# Reshaping a nanobody against a DUF1320 protein

The target is a DUF1320 domain-containing protein from Pseudomonadota, possibly a single domain of a larger chain. The site is formed by several helices and nearby loops, where acidic side chains lie beside nonpolar ones.

Target sequence: MPYATYADLIDAHDEQYIIQLSDDNKDGIADPAVIAKAIASADADINARISNRFAVPLNPVPALATSLSSLLAIGILYSRRGMDKPDAVKEDVKAAHALLDRIGEGKANWGEASSPTADSTSLDVRMTSQTRVFDRTSLKGF

Starting nanobody: QVQLVESGGGLVQPGRSLRLSCAASGYTISDRPLAWYRQAPGKQRELVASINSGGRTNYADSVKGRFTISRDNGKNTVYLQMNSLKPEDTAVYYCNVGLGLYWGQGTQVTVSS

Folding the sequences together gives this model.
Amino acid sequence: MPYATYADLIDAHDEQYIIQLSDDNKDGIADPAVIAKAIASADADINARISNRFAVPLNPVPALATSLSSLLAIGILYSRRGMDKPDAVKEDVKAAHALLDRIGEGKANWGEASSPTADSTSLDVRMTSQTRVFDRTSLKGF
Amino acid sequence: QVQLVESGGGLVQPGRSLRLSCAASGYTISDRPLAWYRQAPGKQRELVASINSGGRTNYADSVKGRFTISRDNGKNTVYLQMNSLKPEDTAVYYCNVGLGLYWGQGTQVTVSS
């Protein structure tokens, strides 16, 4: 079960470039098999980084996992063509890997159902709103 | 290192307009997806508007035709123009860059008669 779809990729990145990076048969359309393989490779990368703490594949798929799969898949599409990644893609792939490593180490979470309290705004804000009481509930406190 | 600073929020009467700004530093917004989210008291954070690296936009149904997301790459700033404001638009508005990688601190918008 993929974490992302083609629609998620084009919501993130210019479709013209996605087509350019994936149109192996030159019909002006992103090749579905190329796209599916890039997403599957992105999902495998995510799973490898988190599998010591989470059952993989993730179910339900967290929104952050969809976003990170999309970023990683876009990076994979550039790499398959041997093209230099734009600096933006390179930087965001690196940040995505760092966040996934933190999630796999228990230093960050998927952000599901967590919201900042009023006026909270950092990447780690959702994490800091959790208390020891929440941890007891998560451990089934018995 | 990466900072996103929202501004432009405030208290306004229904039917009025506000323009939110989110200035980025340490992170270039060109070629990146940008979004505005909002969170009302007691509700989950929801997507309001997004713009991808190529300029394609998406809007929540509740704001279509009233809100417009835009970017100024030269100022490294993303905007949300909010017209015809309603009390149900009252929320803290957050800018987001990198599909959840970076978030601003939030700016309060209150629409009250």

Residues are numbered sequentially along each chain, without an antibody numbering scheme. CDR1, CDR2 and CDR3 are the nanobody's binding loops. All structures and binding effects here are predicted by computer, and none has been measured. Each step makes one substitution in the working design, the best so far, and is judged against it.

## 1. Histidine in place of Arg32

In CDR1, Arg32 forms salt bridges with the target's Glu91 and Asp92, packs against Ala88 and Asp92, and hydrogen bonds to the Ala88 backbone. With histidine, the nanobody is predicted to bind far worse, and no reliable pose emerges. Histidine is shorter and mostly uncharged, so it probably cannot serve this acidic patch. Arginine stays.

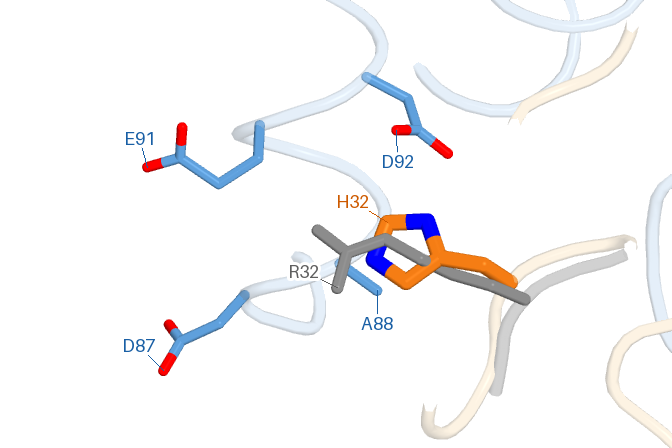
Histidine in place of Arg32 near the target's Ala88, Glu91 and Asp92, with the old side chain gray, the new one orange and target residues blue. These views use one predicted model apiece and draw its polar contacts as dashes; the description keeps to bonds found in a majority of the models.

## 2. Leucine in place of Gly54

Gly54, in CDR2, only grazes the target's Asp14. Leucine is predicted to be very harmful, leaving the complex without a dependable pose. Glycine fits tight spaces and permits unusual backbone angles, and the loop may need either property.

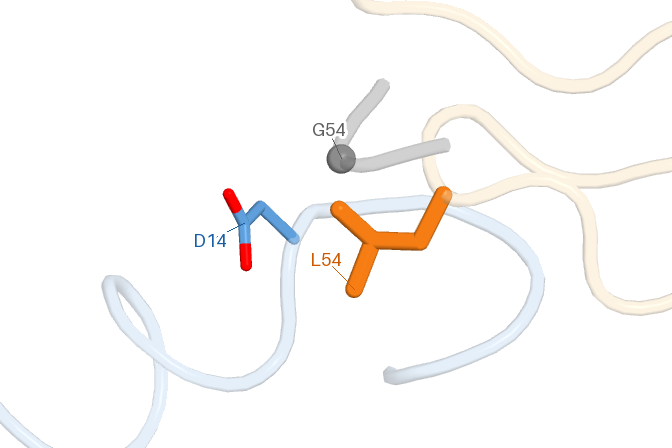
Leucine in place of Gly54, beside the target's Asp14.

## 3. Aspartate in place of Tyr102

Tyr102 of CDR3 makes glancing contact with the target's Ala95. The aspartate variant is a much poorer predicted binder, with no convincing placement. So faint a contact does not explain this. The ring may support its own loop, or the acidic site may repel the added charge.

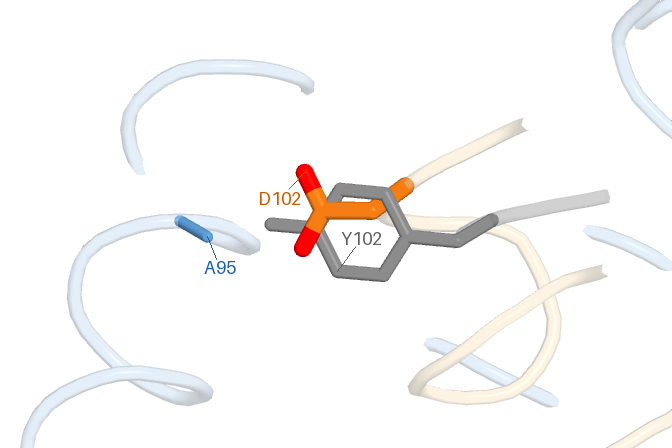
Aspartate in place of Tyr102, beside the target's Ala95.

## 4. Proline in place of Gly54

The working design still has Gly54 at the edge of the target's Asp14. With proline, it is predicted to bind worse. The ring packs on Asp14, but the pose shifts, and the nanobody's Ser53 loses its hydrogen bond while Asn52 and Arg56 lose some packing. Together with the leucine result, this suggests that CDR2 relies on glycine's small size or flexibility.

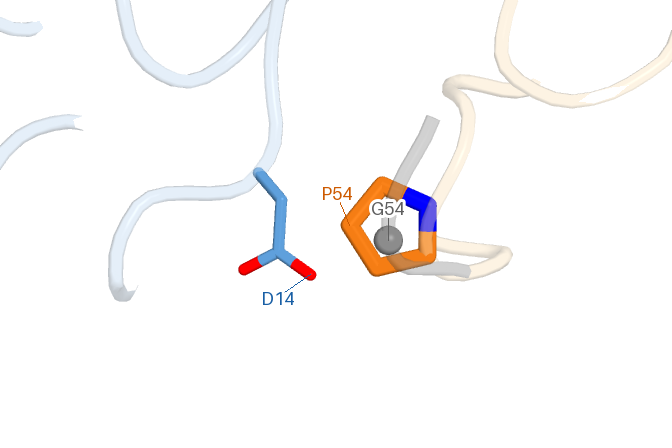
Proline in place of Gly54, with the target's Asp14.

## 5. Phenylalanine in place of Ser53

Ser53, in CDR2, hydrogen bonds to the backbone of the target's Asp14. Phenylalanine is predicted to be harmful. It packs on the target's His13, but the serine's bond is gone, and as the pose moves, so is the bond from the nanobody's Asn58 to the target's Asp11. The new packing apparently does not repay these losses, and the starting sequence remains the working design.

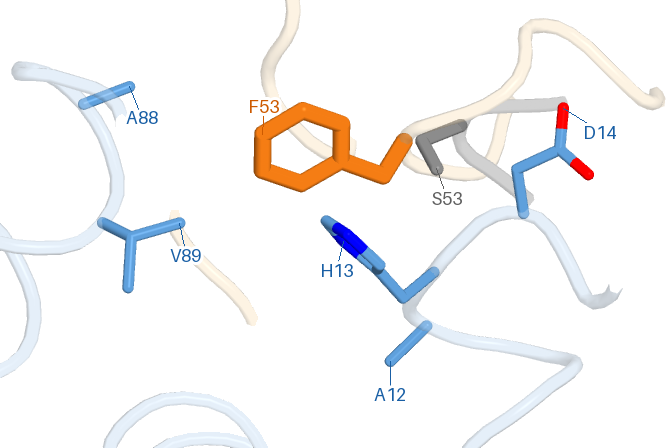
Phenylalanine in place of Ser53, near the target's Ala12, His13 and Asp14.

## 6. Phenylalanine in place of Asp31

Asp31 of CDR1 scarcely reaches the target's Ala88. This variant is a better predicted binder and becomes the working design. Phe31 packs against the target's His13, Tyr17 and Pro86, although the adjusted pose takes the nanobody's Tyr27 off the target's Asp92. The likely gain comes from laying a broad nonpolar face against these rings, and shedding a negative charge near an acidic surface may also help.

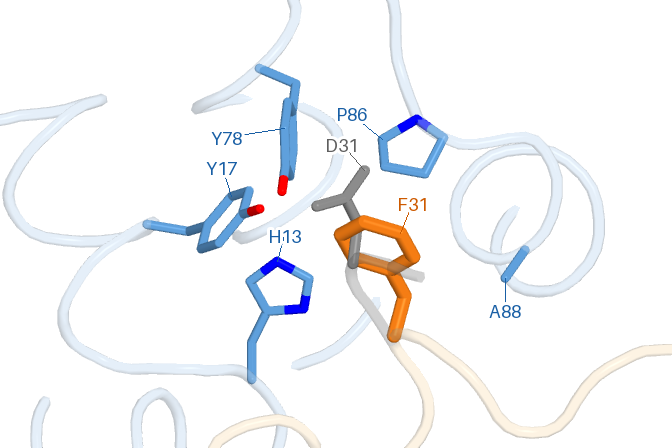
Phenylalanine in place of Asp31, among the target's His13, Tyr17, Pro86 and Ala88.

## 7. Proline in place of Leu101

In CDR3, Leu101 rests against the target's Leu71, Asp92 and Ala95. The proline variant is predicted to bind much worse and finds no trustworthy pose. Proline has less reach and restricts the backbone, so it could both remove nonpolar packing and bend the loop.

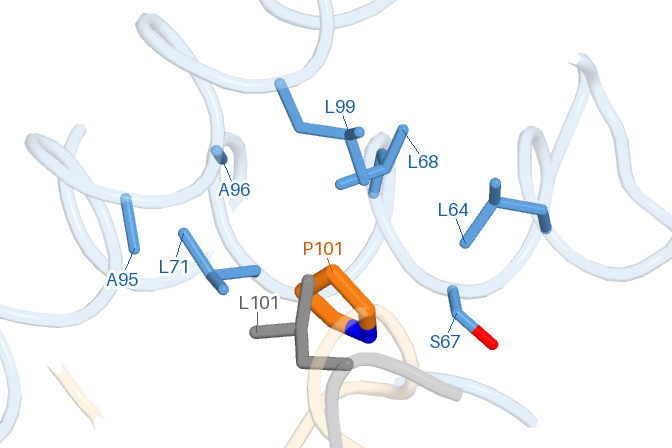
Proline in place of Leu101, facing target residues that include Leu71, Ala95 and Ala96.

## 8. Isoleucine in place of Phe31

The nanobody's Phe31 lies against the target's His13, Tyr17 and Pro86. Isoleucine makes a poorer predicted binder. In a shifted pose it packs on Pro86 and Ala88 but misses His13 and Tyr17. Nonpolar character alone seems unable to match a large, flat ring, and Phe31 stays.

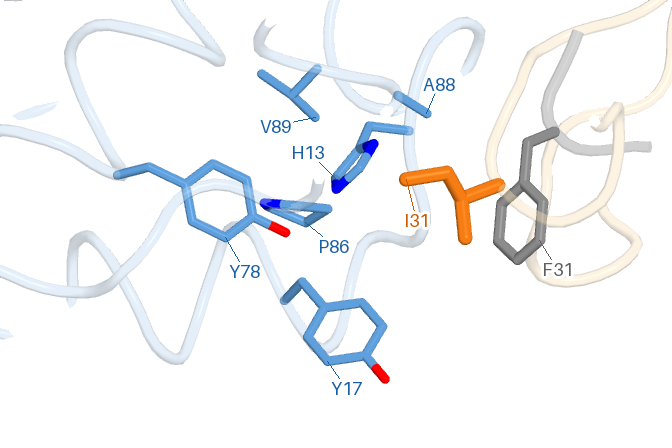
Isoleucine in place of Phe31, near the target's His13, Tyr17, Pro86 and Ala88.

## 9. Tyrosine in place of Arg32

The nanobody's Arg32 still pairs with the target's Glu91 and Asp92 and packs on Ala88. Tyrosine is predicted to be severely harmful, and no pose can be assigned with confidence. As with histidine, a ring replaces a flexible, positive side chain, which points to the salt bridges as an anchor.

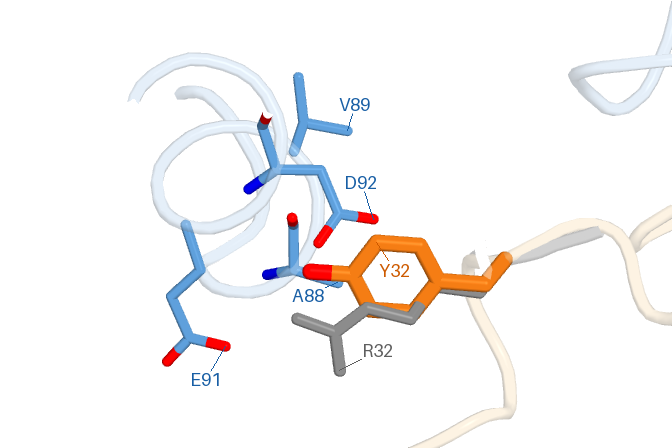
Tyrosine in place of Arg32, with the variant laid onto the earlier design's pose beside the target's Ala88, Glu91 and Asp92.

## 10. Asparagine in place of Ser53

The nanobody's Ser53 contributes a hydrogen bond to the backbone of the target's Asp14. Asparagine is predicted to be helpful and joins Phe31 in the working design. It keeps that bond and adds packing on His13 and Asp14, while a shift in pose restores the bond from the nanobody's Tyr27 to the target's Asp92. The amide plausibly fills more space without sacrificing the polar contact, as phenylalanine does.

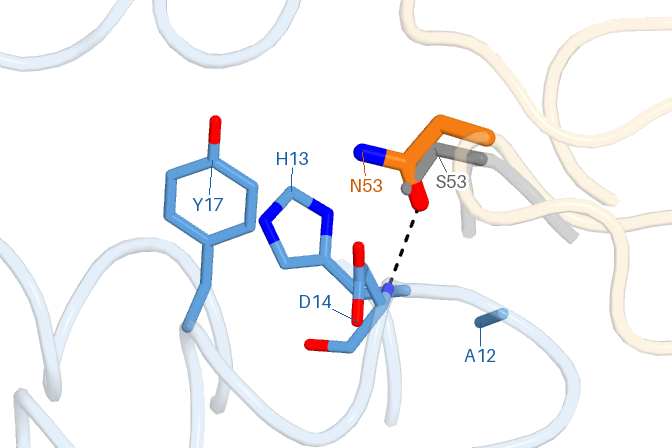
Asparagine in place of Ser53, beside the target's His13 and Asp14.

## 11. Phenylalanine in place of Asn52

Asn52, in CDR2, hydrogen bonds to the target's backbone at Ile10 and His13 and packs on His13. With phenylalanine, the nanobody is predicted to bind far worse. The ring packs on the target's Asp11 but cannot make those bonds. The pose changes, and the nanobody's Asn53 and Phe31 lose contacts too, suggesting that Asn52 helps seat its neighbors. Asparagine stays.

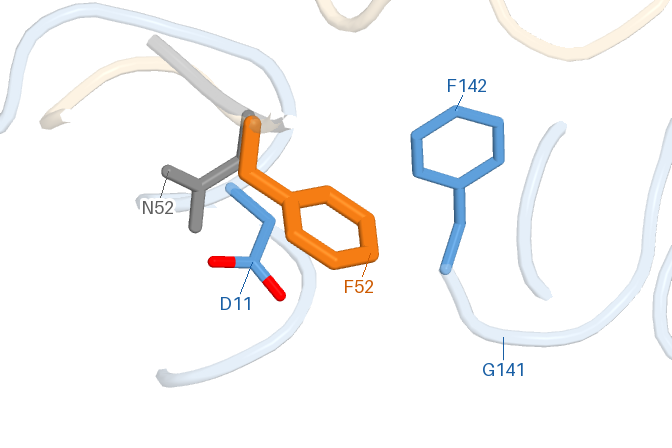
Phenylalanine in place of Asn52, with the old binder laid onto the new pose and the target's Asp11, Gly141 and Phe142 drawn.

## 12. Histidine in place of Pro33

Pro33 of CDR1 packs on the target's Ala12. The histidine variant is predicted to bind better and is carried forward. His33 also packs on Ala12, so its own contacts do not explain the gain. The pose shifts and the nanobody's Phe31 now reaches the target's Val89, perhaps because removing proline lets the loop settle differently.

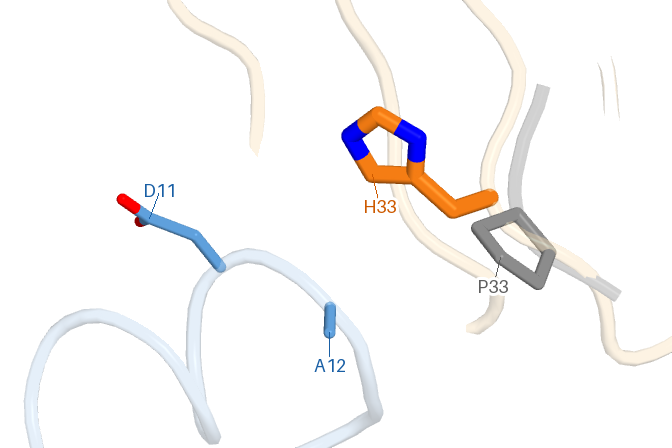
Histidine in place of Pro33, next to the target's Asp11 and Ala12.

## 13. Alanine in place of Arg56

In CDR2, Arg56 packs on the target's Ile10 and forms a salt bridge with Asp11. Alanine is predicted to be harmless, leaving binding about the same, although the pose moves and Ala56 makes no lasting contact. This salt bridge may contribute little, as is common for charge pairs exposed to water. With no gain, the working design keeps arginine.

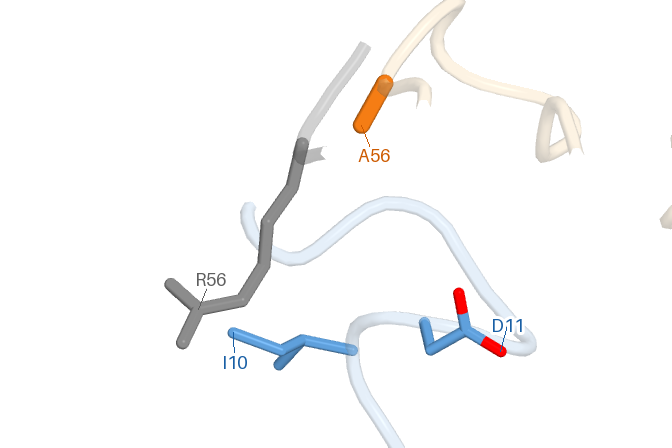
Alanine in place of Arg56, opposite the target's Ile10 and Asp11.

## 14. Threonine in place of Asn52

The nanobody's Asn52 now bonds to the backbone of the target's Ile10 and packs on His13. Threonine gives a far poorer predicted binder. It merely brushes the target's Ile10, Asp11 and Asp14, and the nanobody's Phe31, Asn53 and Arg56 lose some packing as the pose shifts. Since both a bulky ring and a small polar group lose the backbone bond, the position probably needs the amide's particular reach and geometry.

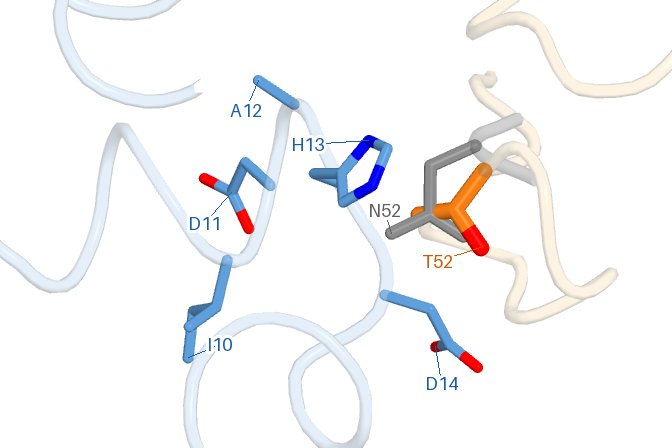
Threonine in place of Asn52, along the target's Ile10 to Asp14.

## 15. Tyrosine in place of Asn53

The nanobody's Asn53 packs on the target's His13 and Asp14 and bonds to the Asp14 backbone. The tyrosine variant is predicted to bind worse. Tyr53 packs on Asp14 and Tyr17, and its backbone bonds to that of His13. The altered pose adds contacts elsewhere but breaks others, including the bond from the nanobody's Asn58 to the target's Asp11. Phenylalanine here breaks that bond too, so large rings may push CDR2 out of position.

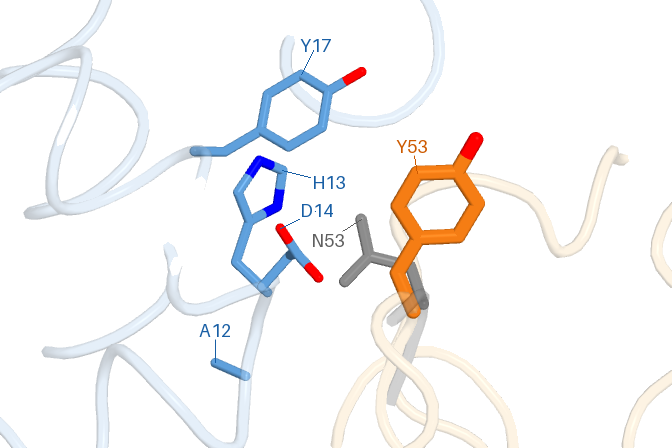
Tyrosine in place of Asn53, near the target's His13, Asp14 and Tyr17.

## What the predictions favor against this target

The best design comes from step 12 and carries Phe31, His33 and Asn53. It is a far better predicted binder than the starting nanobody, and its interface is modelled with confidence.

Final nanobody: QVQLVESGGGLVQPGRSLRLSCAASGYTISFRHLAWYRQAPGKQRELVASINNGGRTNYADSVKGRFTISRDNGKNTVYLQMNSLKPEDTAVYYCNVGLGLYWGQGTQVTVSS

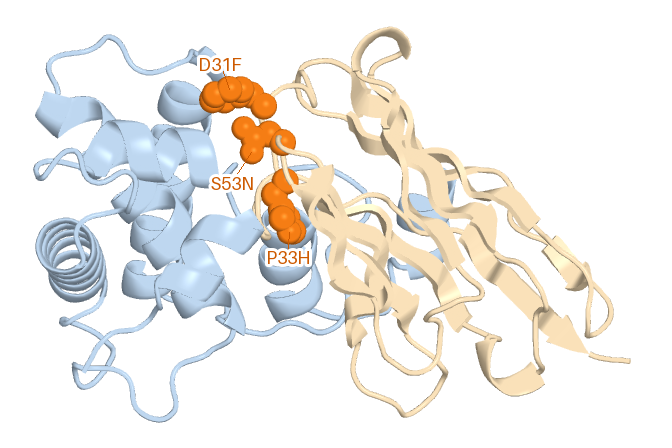
The final complex, with the target pale blue, the nanobody pale orange and side chains that differ from the start shown as orange spheres.

In CDR1, the predictions favor a long, positive side chain at position 32 to meet the target's Glu91 and Asp92. Position 31 prefers an aromatic ring spanning the target's His13, Tyr17, Pro86, Ala88 and Val89. Histidine is favored over proline at 33, for reasons that remain unclear.

In CDR2, they favor asparagines at 52 and 53, bonding to the target's backbone at Ile10 and Asp14, followed by glycine at 54. The charge at 56 appears dispensable. In CDR3, Leu101 suits the nonpolar surface around the target's Leu71, Ala95 and Ala96. The nanobody's Leu99 also packs on Leu71, but is never varied.

The substitutions predicted to be worth avoiding are rings at 32, 52 or 53, threonine at 52, isoleucine for the ring at 31, leucine or proline at 54, proline at 101 and aspartate at 102.